Student: The target is U6 snRNA-associated Sm-like protein LSm5 from Alveolata: MASISAAPSYLPLALIDKCIGSRIWVIMKGDKEIVGTLRGFDDYVNMVMDDVREYTFTPQGKKITHLESILLNGNNITMLAASALGG

The starting antibody Fv, with heavy (HC) and light (LC) chains each numbered sequentially, is: VH: QVQLVQSGAEVKKPGSSVKVSCKASGGTFSNYGVGWVRQAPGQGLEWVGSVDLIYGTTNYARKFQGRVTITADKSSNIAYMELTSLRFEDTAVYYCARAQAVIDISTGRPLFPPFEVWGQGTTVTVSS VL: QSALTQPPSASGSPGQSVTISCTGTYNDDGKNNLVSWYQQHAGKVPKLMIFERSAHGSGVPDRFSGSKSGNTASLTVSGLQAEDEADYYCSSFDINTYIHVFGGGTKLTVL

Here is the predicted structure of the unmutated complex.
């Protein structure tokens, strides 16, 4: 039974699939954000990303770390933004 | 890159309606949101309403509910805001703005929080 | 129905850091709304500076940053420069209702 107050069910994997090959901005649980090129992901939204900038937000300010490649655990991801999603 | 080009200034009488257009050039509205934000002379920004171009959902600020209609056409890349029963206090610059879609991973819902690209604004003056 | 409260003004000298607050970011359910910050120079159109904590958009210097703690979001401008003199607005987006609310704005003066 569909929720009356909610929008129709969304297909997050279909939207994320449009972002493969694009720079994406990943908002993590806690104090981290990740910007990098999405190379692939699995059904649990574990992501492989290249050319990564990791932003860590501390009381002393933000810290930027550069990484060539990462495997990002889907359990730690809250939100994702990409220009490729919008076009 | 993308530019939002709005229709020209309007002078309207109280009780009439205005329809402002917003065209995306060098880009698209498809899979984005389009919001309308107004600014009365000397005042701050005030959200009027938005439409998303993924599912076509509209949302309006409570004070405009019943007087505003926001529409968009994906194929022409034009969005519209129509405001009816105009009052003197509706005098303002009306901006369209394109909102970036943000995917909430836990629900799969597309959200449209930041207005990344703004039109030049359309001055609507309500005068008798 | 939520209102966002910003101080009406803020100031700092060149090279200093200035923080502008935006209170009221929780919705009625106690969930955090998503926060954006906009800069508007006199006579110009608004420009997105920050979505949540980071710059989102071309040309925004790294010296602009955002933070959130409890019911309050903050915009910090470090290394203050003359061109930072402008009005700054926060906005919230309710993830359930899709309603946007803008704060009243803060006029930032560079002394």
């Amino acid at each position: 039974m569909a929720s009356i107050s909610a929008a129709p069910s969304y297909l997050p994997l279909a939207l994320i699939d449009k972002c493969i090959g694009s720079r994406i901005w990943v908002i993590m649980k806690g104090d981290k954000e990740i910007v990098g090129t999405l190379r692939g992901f699995d059904d649990y939204v574990n992501m492989v990303m290249d050319d990564v900038r990791e932003y860590t937000f501390t009381p002393q300010g933000k810290k930027i770390t550069h990484l060539e490649s990462i495997l990002l655990n889907g359990n730690n991801i809250t939100m994702l933004a990409a220009s490729a999603l919008g076009g | 890159q993308v530019q939002l080009v709005q229709s020209g200034a309007e002078v309207k009488k109280p009780g009439s309606s205005v329809k402002v257009s917003c065209k995306a050039s060098g880009g698209t509205f498809s899979n984005y949101g389009v919001g309308w934000v107004r600014q009365a002379p000397g005042q701050g920004l005030e959200w009027v309403g938005s439409v998303d171009l993924i599912y076509g959902t509209t949302n309006y600020a409570r004070k405009f509910q019943g007087r505003v209609t926001i529409t968009a056409d994906k194929s022409s890349n034009i969005a519209y805001m129509e405001l009816t029963s105009l009052r003197f206090e509706d005098t303002a610059v009306y901006y369209c703005a394109r909102a970036q879609a943000v995917i909430d991973i836990s629900t799969g819902r597309p959200l449209f929080p930041p207005f990344e690209v703004w039109g030049q604004g359309t001055t609507v003056t309500v005068s008798s | 129905q939520s209102a966002l409260t910003q101080p009406p003004s803020a100031s700092g000298s060149p090279g200093q850091s200035v923080t502008i607050s935006c209170t009221g970011t929780y919705n009625d359910d106690g969930k955090n709304n998503l926060v954006s910050w906009y800069q508007q120079h006199a006579g110009k159109v608004p420009k997105l500076m920050i979505f949540e904590r980071s710059a989102h958009g071309s040309g925004v210097p790294d010296r602009f940053s955002g933070s959130k703690s409890g019911n309050t979001a903050s915009l910090t401008v470090s290394g203050l420069q003359a061109e930072d003199e402008a009005d700054y607005y926060c906005s919230s987006f309710d993830i359930n209702t899709y309603i946007h609310v803008f704060g009243g704005g803060t006029k930032l003066t560079v002394l």

Tutor: All structures and binding effects here are computed and would need experimental confirmation.

Student: Do HC tyrosine 55 to tryptophan and HC aspartate 104 to glutamate improve the predicted fit?

Tutor: No, predicted binding is essentially unchanged. Trp55 only grazes target Ser9, and Glu104, like the aspartate, skims target Thr78 and Met79. The starting design remains the incumbent.

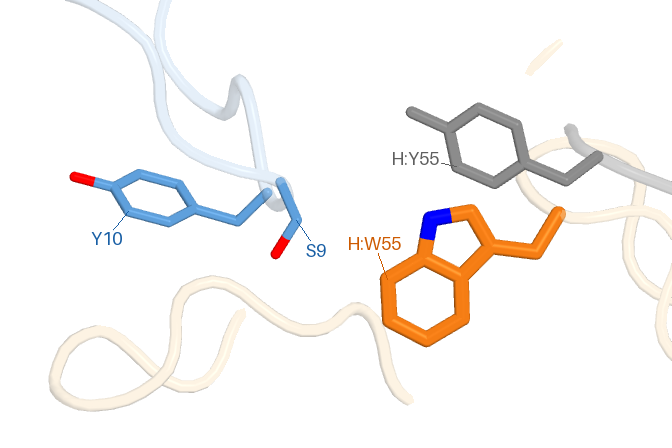
HC tyrosine 55 to tryptophan near target Ser9 and Tyr10, with the old side chain gray, the new orange and the target blue. Only one of the repeated predictions is pictured each time, with dashes for its possible hydrogen bonds; the description keeps to bonds found in a majority of the models.

Student: Does the mutant with HC isoleucine 103 to glutamate and LC serine 54 to threonine outperform the incumbent?

Tutor: No, it is predicted to underperform badly, with no reliable pose. HC Ile103 normally lies against target Leu15 and Leu85, where a charge probably fits poorly. However, LC Ser54's contacts with target Trp25 and Glu33 may also suffer.

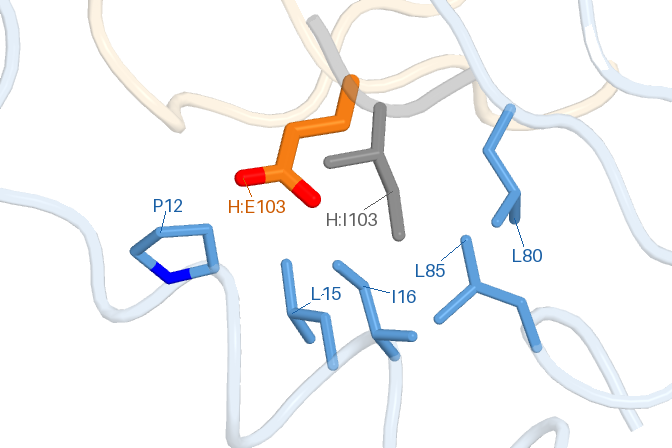
HC isoleucine 103 to glutamate, overlaid on the earlier pose, near target Leu15, Leu80 and Leu85.

Student: How does HC alanine 101 to isoleucine with HC isoleucine 103 to arginine compare?

Tutor: It falls far short in predicted affinity, again without a dependable pose. Either charge at 103 may be unwelcome among those leucines, though Ile101 could also crowd target Leu80 to Ala82.

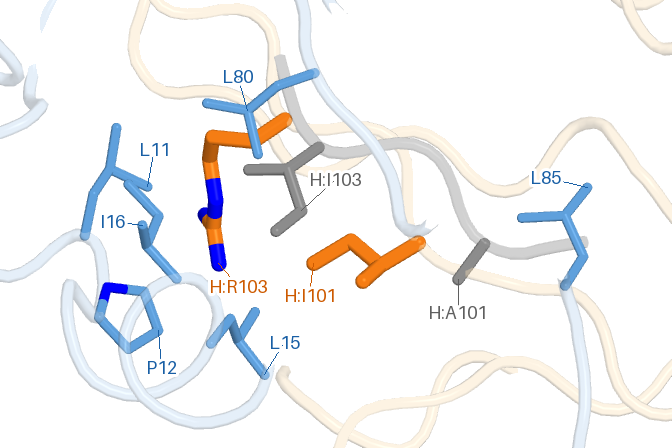
HC alanine 101 to isoleucine and isoleucine 103 to arginine near target Leu15, Leu80 and Leu85.

Student: After HC serine 30 to glycine and HC tyrosine 55 to alanine, is modelled binding more or less avid?

Tutor: Apparently neither. Ser30 merely brushes target Gly86 and Tyr55 has no stable contact, so trimming them removes little. The pose shifts, exchanging some contacts for others.

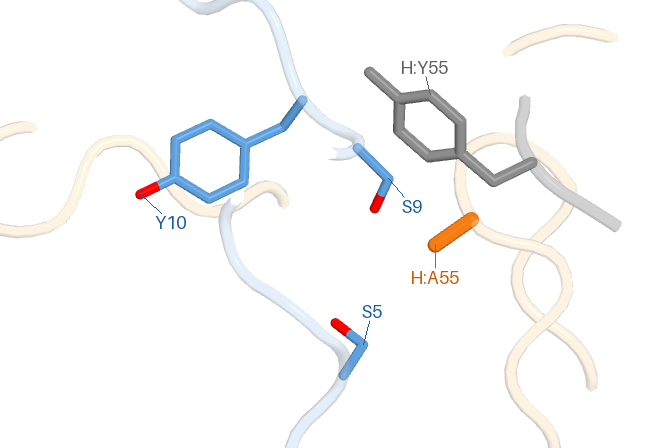
HC tyrosine 55 to alanine near target Ser9 and Tyr10.

Student: Is HC serine 30 to lysine with HC asparagine 31 to glycine better, worse or the same?

Tutor: The same, by prediction. These CDR-H1 positions only skim the target around Gly86, and losing Asn31's faint contact with target Lys18 seems harmless.

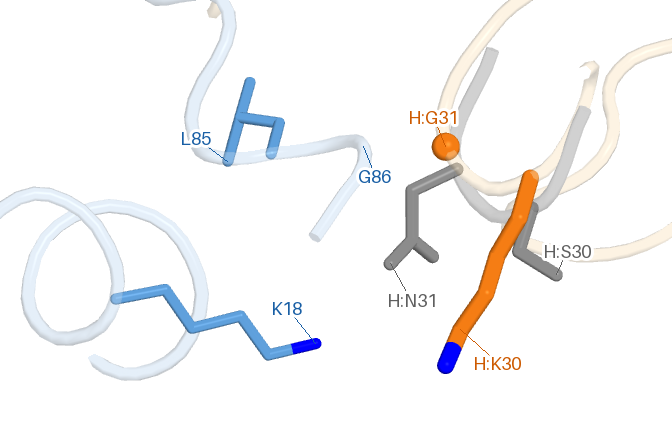
HC serine 30 to lysine and asparagine 31 to glycine near target Lys18, Leu85 and Gly86.

Student: Could HC aspartate 104 to arginine and LC arginine 53 to glutamate tighten the hold?

Tutor: No, the predicted hold is far looser, with no trustworthy pose. LC Arg53 rests on target Phe57 near the acidic Asp31 and Glu33, which could repel a glutamate. The charge reversal at HC 104 may contribute too.

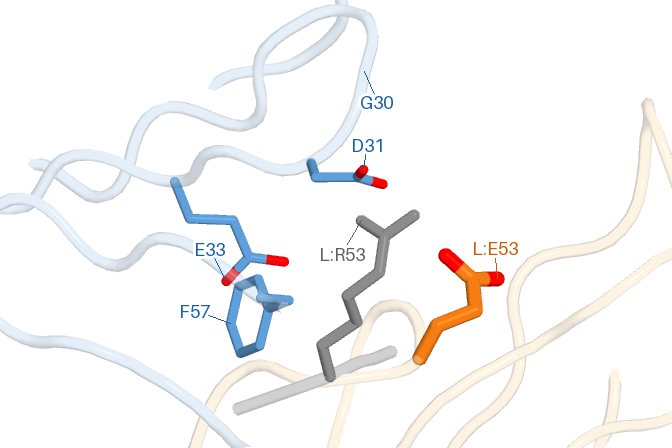
LC arginine 53 to glutamate, overlaid on the earlier pose, near target Asp31, Glu33 and Phe57.

Student: Do HC leucine 111 to tryptophan, LC arginine 53 to methionine and LC serine 54 to tyrosine improve complementarity?

Tutor: No, predicted binding worsens greatly and no pose is convincing. The mutant removes a positive charge and introduces large rings near target Met79 and Trp25. Crowding is plausible, but no substitution can be singled out.

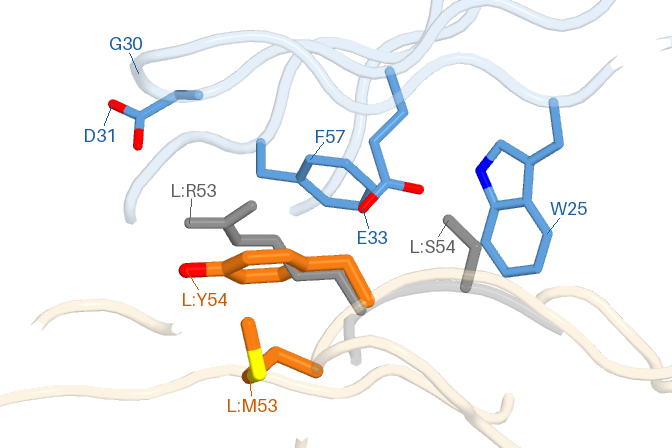
LC arginine 53 to methionine and serine 54 to tyrosine, overlaid on the earlier pose, near target Trp25, Glu33 and Phe57.

Student: Does combining HC alanine 101 to histidine, HC aspartate 104 to isoleucine and LC arginine 53 to lysine beat the incumbent?

Tutor: No, it is predicted to underperform. His101 gains a backbone hydrogen bond with target Ala82, Ile104 stays peripheral, and Lys53 touches target Glu33 and Phe57. But the pose shifts, parting HC Ile103 from target Leu85 and LC His56 from target Trp25. The contacts don't identify a cause.

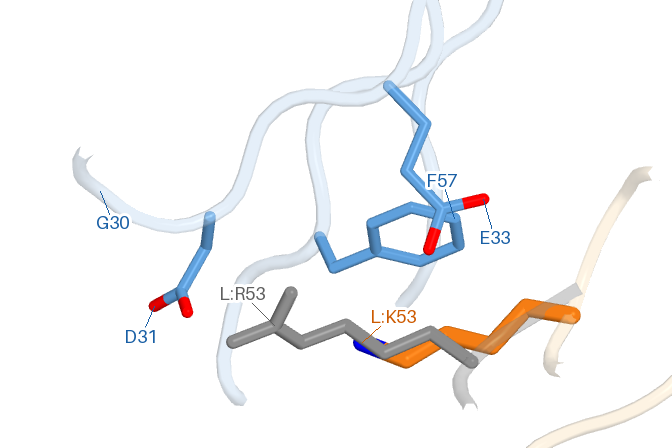
LC arginine 53 to lysine near target Asp31, Glu33 and Phe57.

Student: How does the mutant with HC glycine 108 to leucine, HC arginine 109 to lysine and LC tyrosine 98 to aspartate compare?

Tutor: It closely matches the incumbent's predicted affinity. Leu108 settles against target Pro12 without evident benefit, while the other positions stay unengaged. We still keep the starting design.

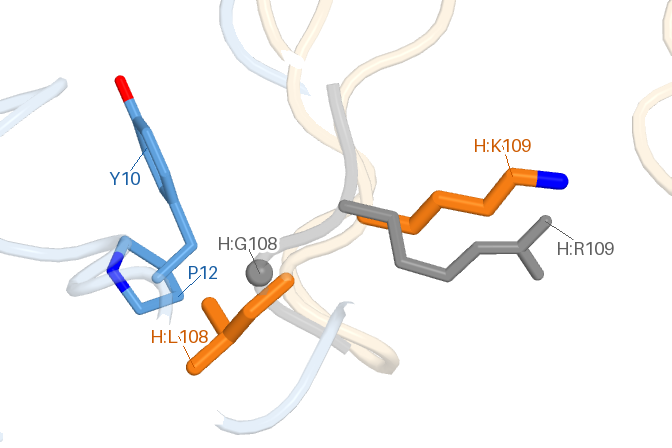
HC glycine 108 to leucine and arginine 109 to lysine near target Tyr10 and Pro12.

Student: After HC alanine 101 to proline and LC alanine 55 to leucine, is binding more or less avid?

Tutor: More avid, the predictions suggest. LC Leu55 packs against target Trp25 and Leu85, where alanine only grazed Trp25. Pro101 touches little but may stiffen CDR-H3. The pose shifts, and LC Ser54 gains a hydrogen bond to target Trp25. Either substitution could be responsible, and both enter the new incumbent.

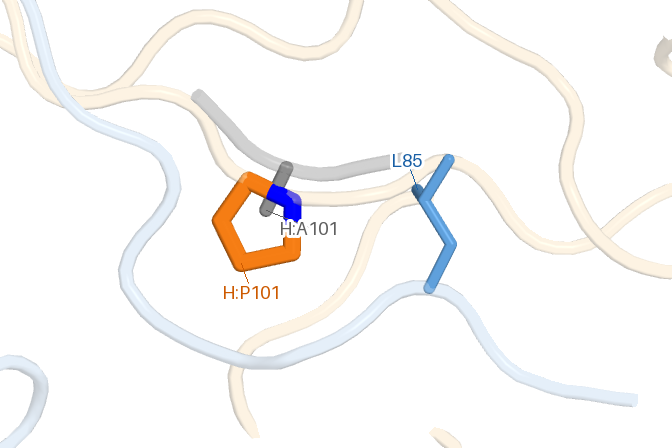
HC alanine 101 to proline near target Leu85.

Student: Is the mutant with HC tyrosine 55 to threonine, HC threonine 107 to serine and LC serine 58 to tyrosine better, worse or the same?

Tutor: The same, as modelled. Neither HC position engages the target steadily, and LC Tyr58 only brushes target Leu85.

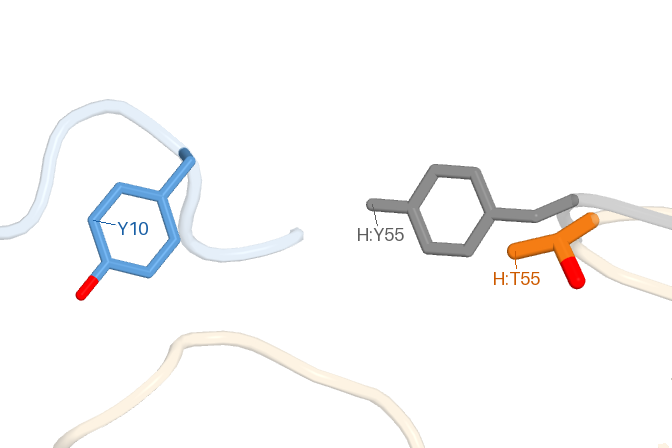
HC tyrosine 55 to threonine near target Tyr10.

Student: Could HC asparagine 31 to aspartate, HC serine 106 to aspartate and HC glycine 108 to methionine give a tighter hold?

Tutor: Yes, a tighter predicted hold. HC Asp31 keeps asparagine's contact with target Leu15 and adds a salt bridge to Lys18. Met108 covers target Pro12 and Leu13, which glycine has no side chain to do, while Asp106 skims Ile77 and Thr78. Charge pairing and hydrophobic burial may both help; all three substitutions carry forward.

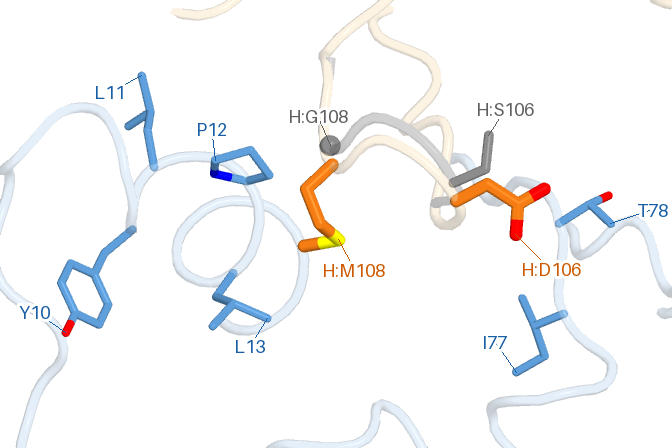
HC glycine 108 to methionine and serine 106 to aspartate near target Pro12, Leu13, Ile77 and Thr78.

Student: Does HC aspartate 106 to glutamate improve complementarity?

Tutor: No, computed binding is about unchanged. The longer acid approaches target Lys29 but forms no salt bridge, so Asp106 stays.

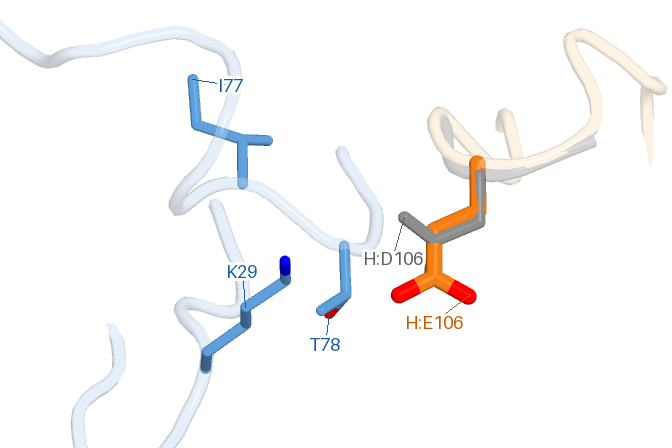
HC aspartate 106 to glutamate near target Lys29, Ile77 and Thr78.

Student: Does HC isoleucine 105 to aspartate outperform the incumbent?

Tutor: No, it is predicted to underperform severely, with no credible pose. Ile105 nestles among target Val45, Ile77, Thr78, Met79 and Leu80, its backbone hydrogen-bonding with Thr78. This lone substitution suggests that the largely hydrophobic site cannot compensate for stripping water from a charge.

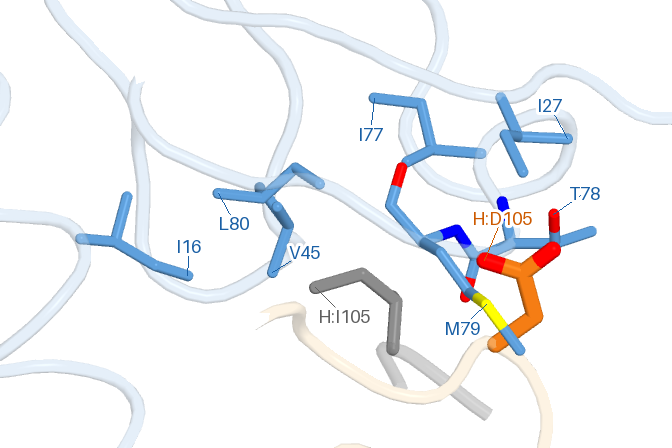
HC isoleucine 105 to aspartate, overlaid on the earlier pose, near target Val45, Ile77 and Leu80.

Student: How do HC tyrosine 55 to isoleucine, HC isoleucine 105 to glutamate and LC glutamate 52 to tryptophan compare?

Tutor: Together they fall far short in predicted affinity. Glu105 keeps the backbone bond but loses target Met79 and Leu80. Ile55 drops the hydrogen bond Tyr55 now makes to target Pro8's backbone. Trp52 packs against target Trp25 and Ile27, removing a like-charge pairing with Glu33. Given the aspartate result, Glu105 is the likeliest liability.

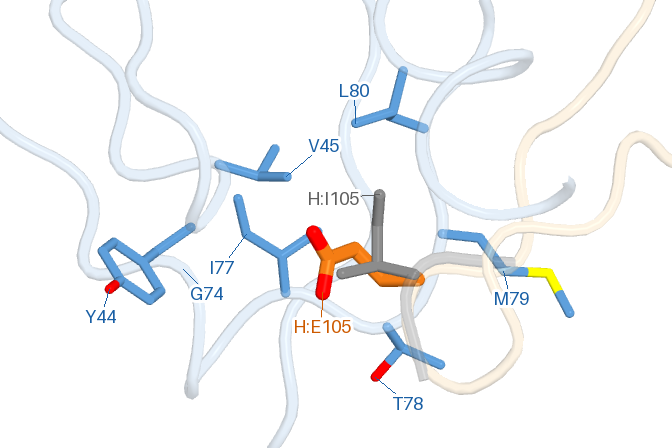
HC isoleucine 105 to glutamate near target Val45, Ile77, Thr78 and Met79.

Student: After HC valine 102 to tyrosine, is binding more or less avid?

Tutor: Less avid, according to the predictions. Tyrosine extends valine's contact with target Met79 to Trp25, Leu80 and Ala81, but HC Ile103 loses target Leu15 and LC Leu55 loses target Ser83. The bulky ring may displace useful neighbours.

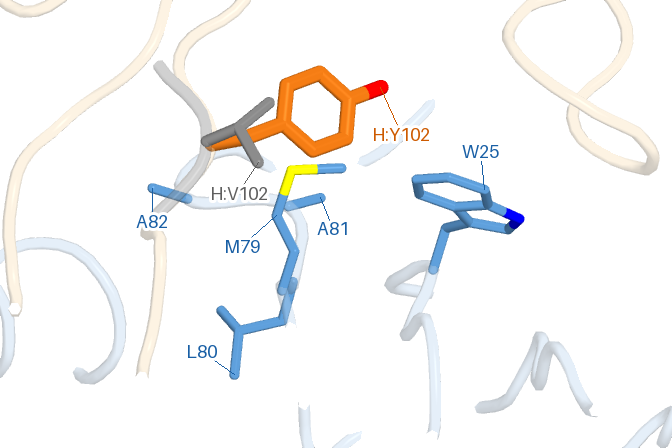
HC valine 102 to tyrosine near target Trp25, Met79, Leu80 and Ala81.

Student: Is LC serine 54 to isoleucine better, worse or the same?

Tutor: Better, by prediction, and it becomes the incumbent. Serine hydrogen-bonds to target Trp25 and Glu33; isoleucine packs against both instead and keeps the contact with target Tyr55. LC Leu48 and Ile95 also gain contacts with target Leu85 and Met79, respectively. Covering this aromatic surface apparently outweighs the lost hydrogen bonds.

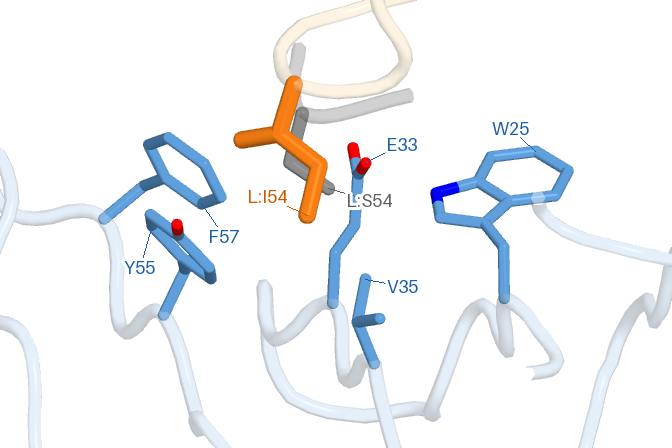
LC serine 54 to isoleucine near target Trp25, Glu33 and Tyr55.

Student: Could LC arginine 53 to lysine, by itself, tighten the hold?

Tutor: No, the predicted hold stays similar, so arginine remains. Lysine keeps target Phe57 but loses the salt bridges to target Asp31 and Glu33. Those bridges seem dispensable, though the retained positive charge may still matter.

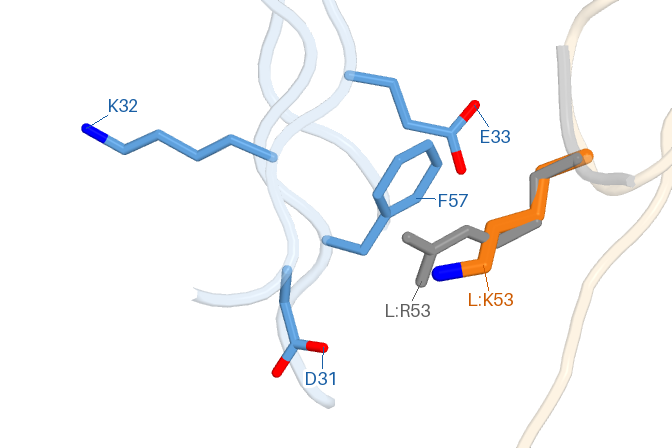
LC arginine 53 to lysine near target Asp31, Glu33 and Phe57.

Student: Which design is best overall?

Tutor: The one carrying HC Asp31, Pro101, Asp106 and Met108 with LC Ile54 and Leu55. It is predicted to bind far better than the start, with a confidently modelled interface: VH: QVQLVQSGAEVKKPGSSVKVSCKASGGTFSDYGVGWVRQAPGQGLEWVGSVDLIYGTTNYARKFQGRVTITADKSSNIAYMELTSLRFEDTAVYYCARAQPVIDIDTMRPLFPPFEVWGQGTTVTVSS VL: QSALTQPPSASGSPGQSVTISCTGTYNDDGKNNLVSWYQQHAGKVPKLMIFERILHGSGVPDRFSGSKSGNTASLTVSGLQAEDEADYYCSSFDINTYIHVFGGGTKLTVL

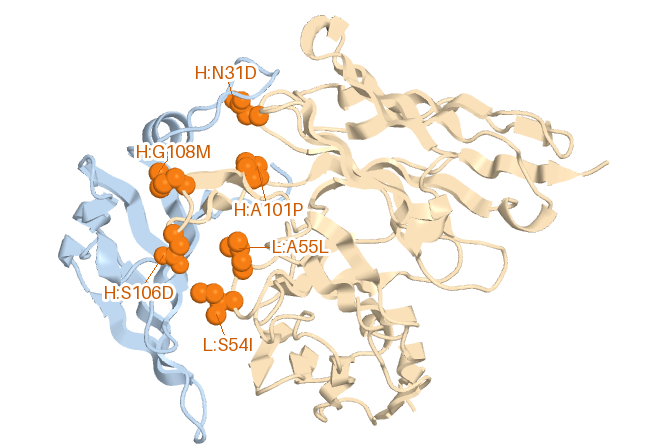
The final complex, with the target pale blue, the binder pale orange and side chains differing from the start as orange spheres.

Student: What does this target want from a binder?

Tutor: The predictions favor a hydrophobic CDR-H3. HC Ile103 and Ile105 hydrogen-bond through their backbones with target Leu80 and Thr78, while their side chains cover target Leu15, Ile16 and Ile77. Compact HC Val102 suits target Met79. In CDR-L2, aliphatic Ile54 suits the surface around target Trp25.

With less certain individual credit, they also favor LC Leu55 against target Trp25 and Leu85, HC Pro101, HC Met108 over target Pro12 and Leu13, and HC Asp31 opposite target Lys18. Either arginine or lysine serves at LC 53.

They argue against acids at HC 105 and tyrosine at HC 102 and, more tentatively, against charges at HC 103 or losing the positive charge at LC 53. Changes at peripheral positions such as HC 30 and 55 offer little predicted gain.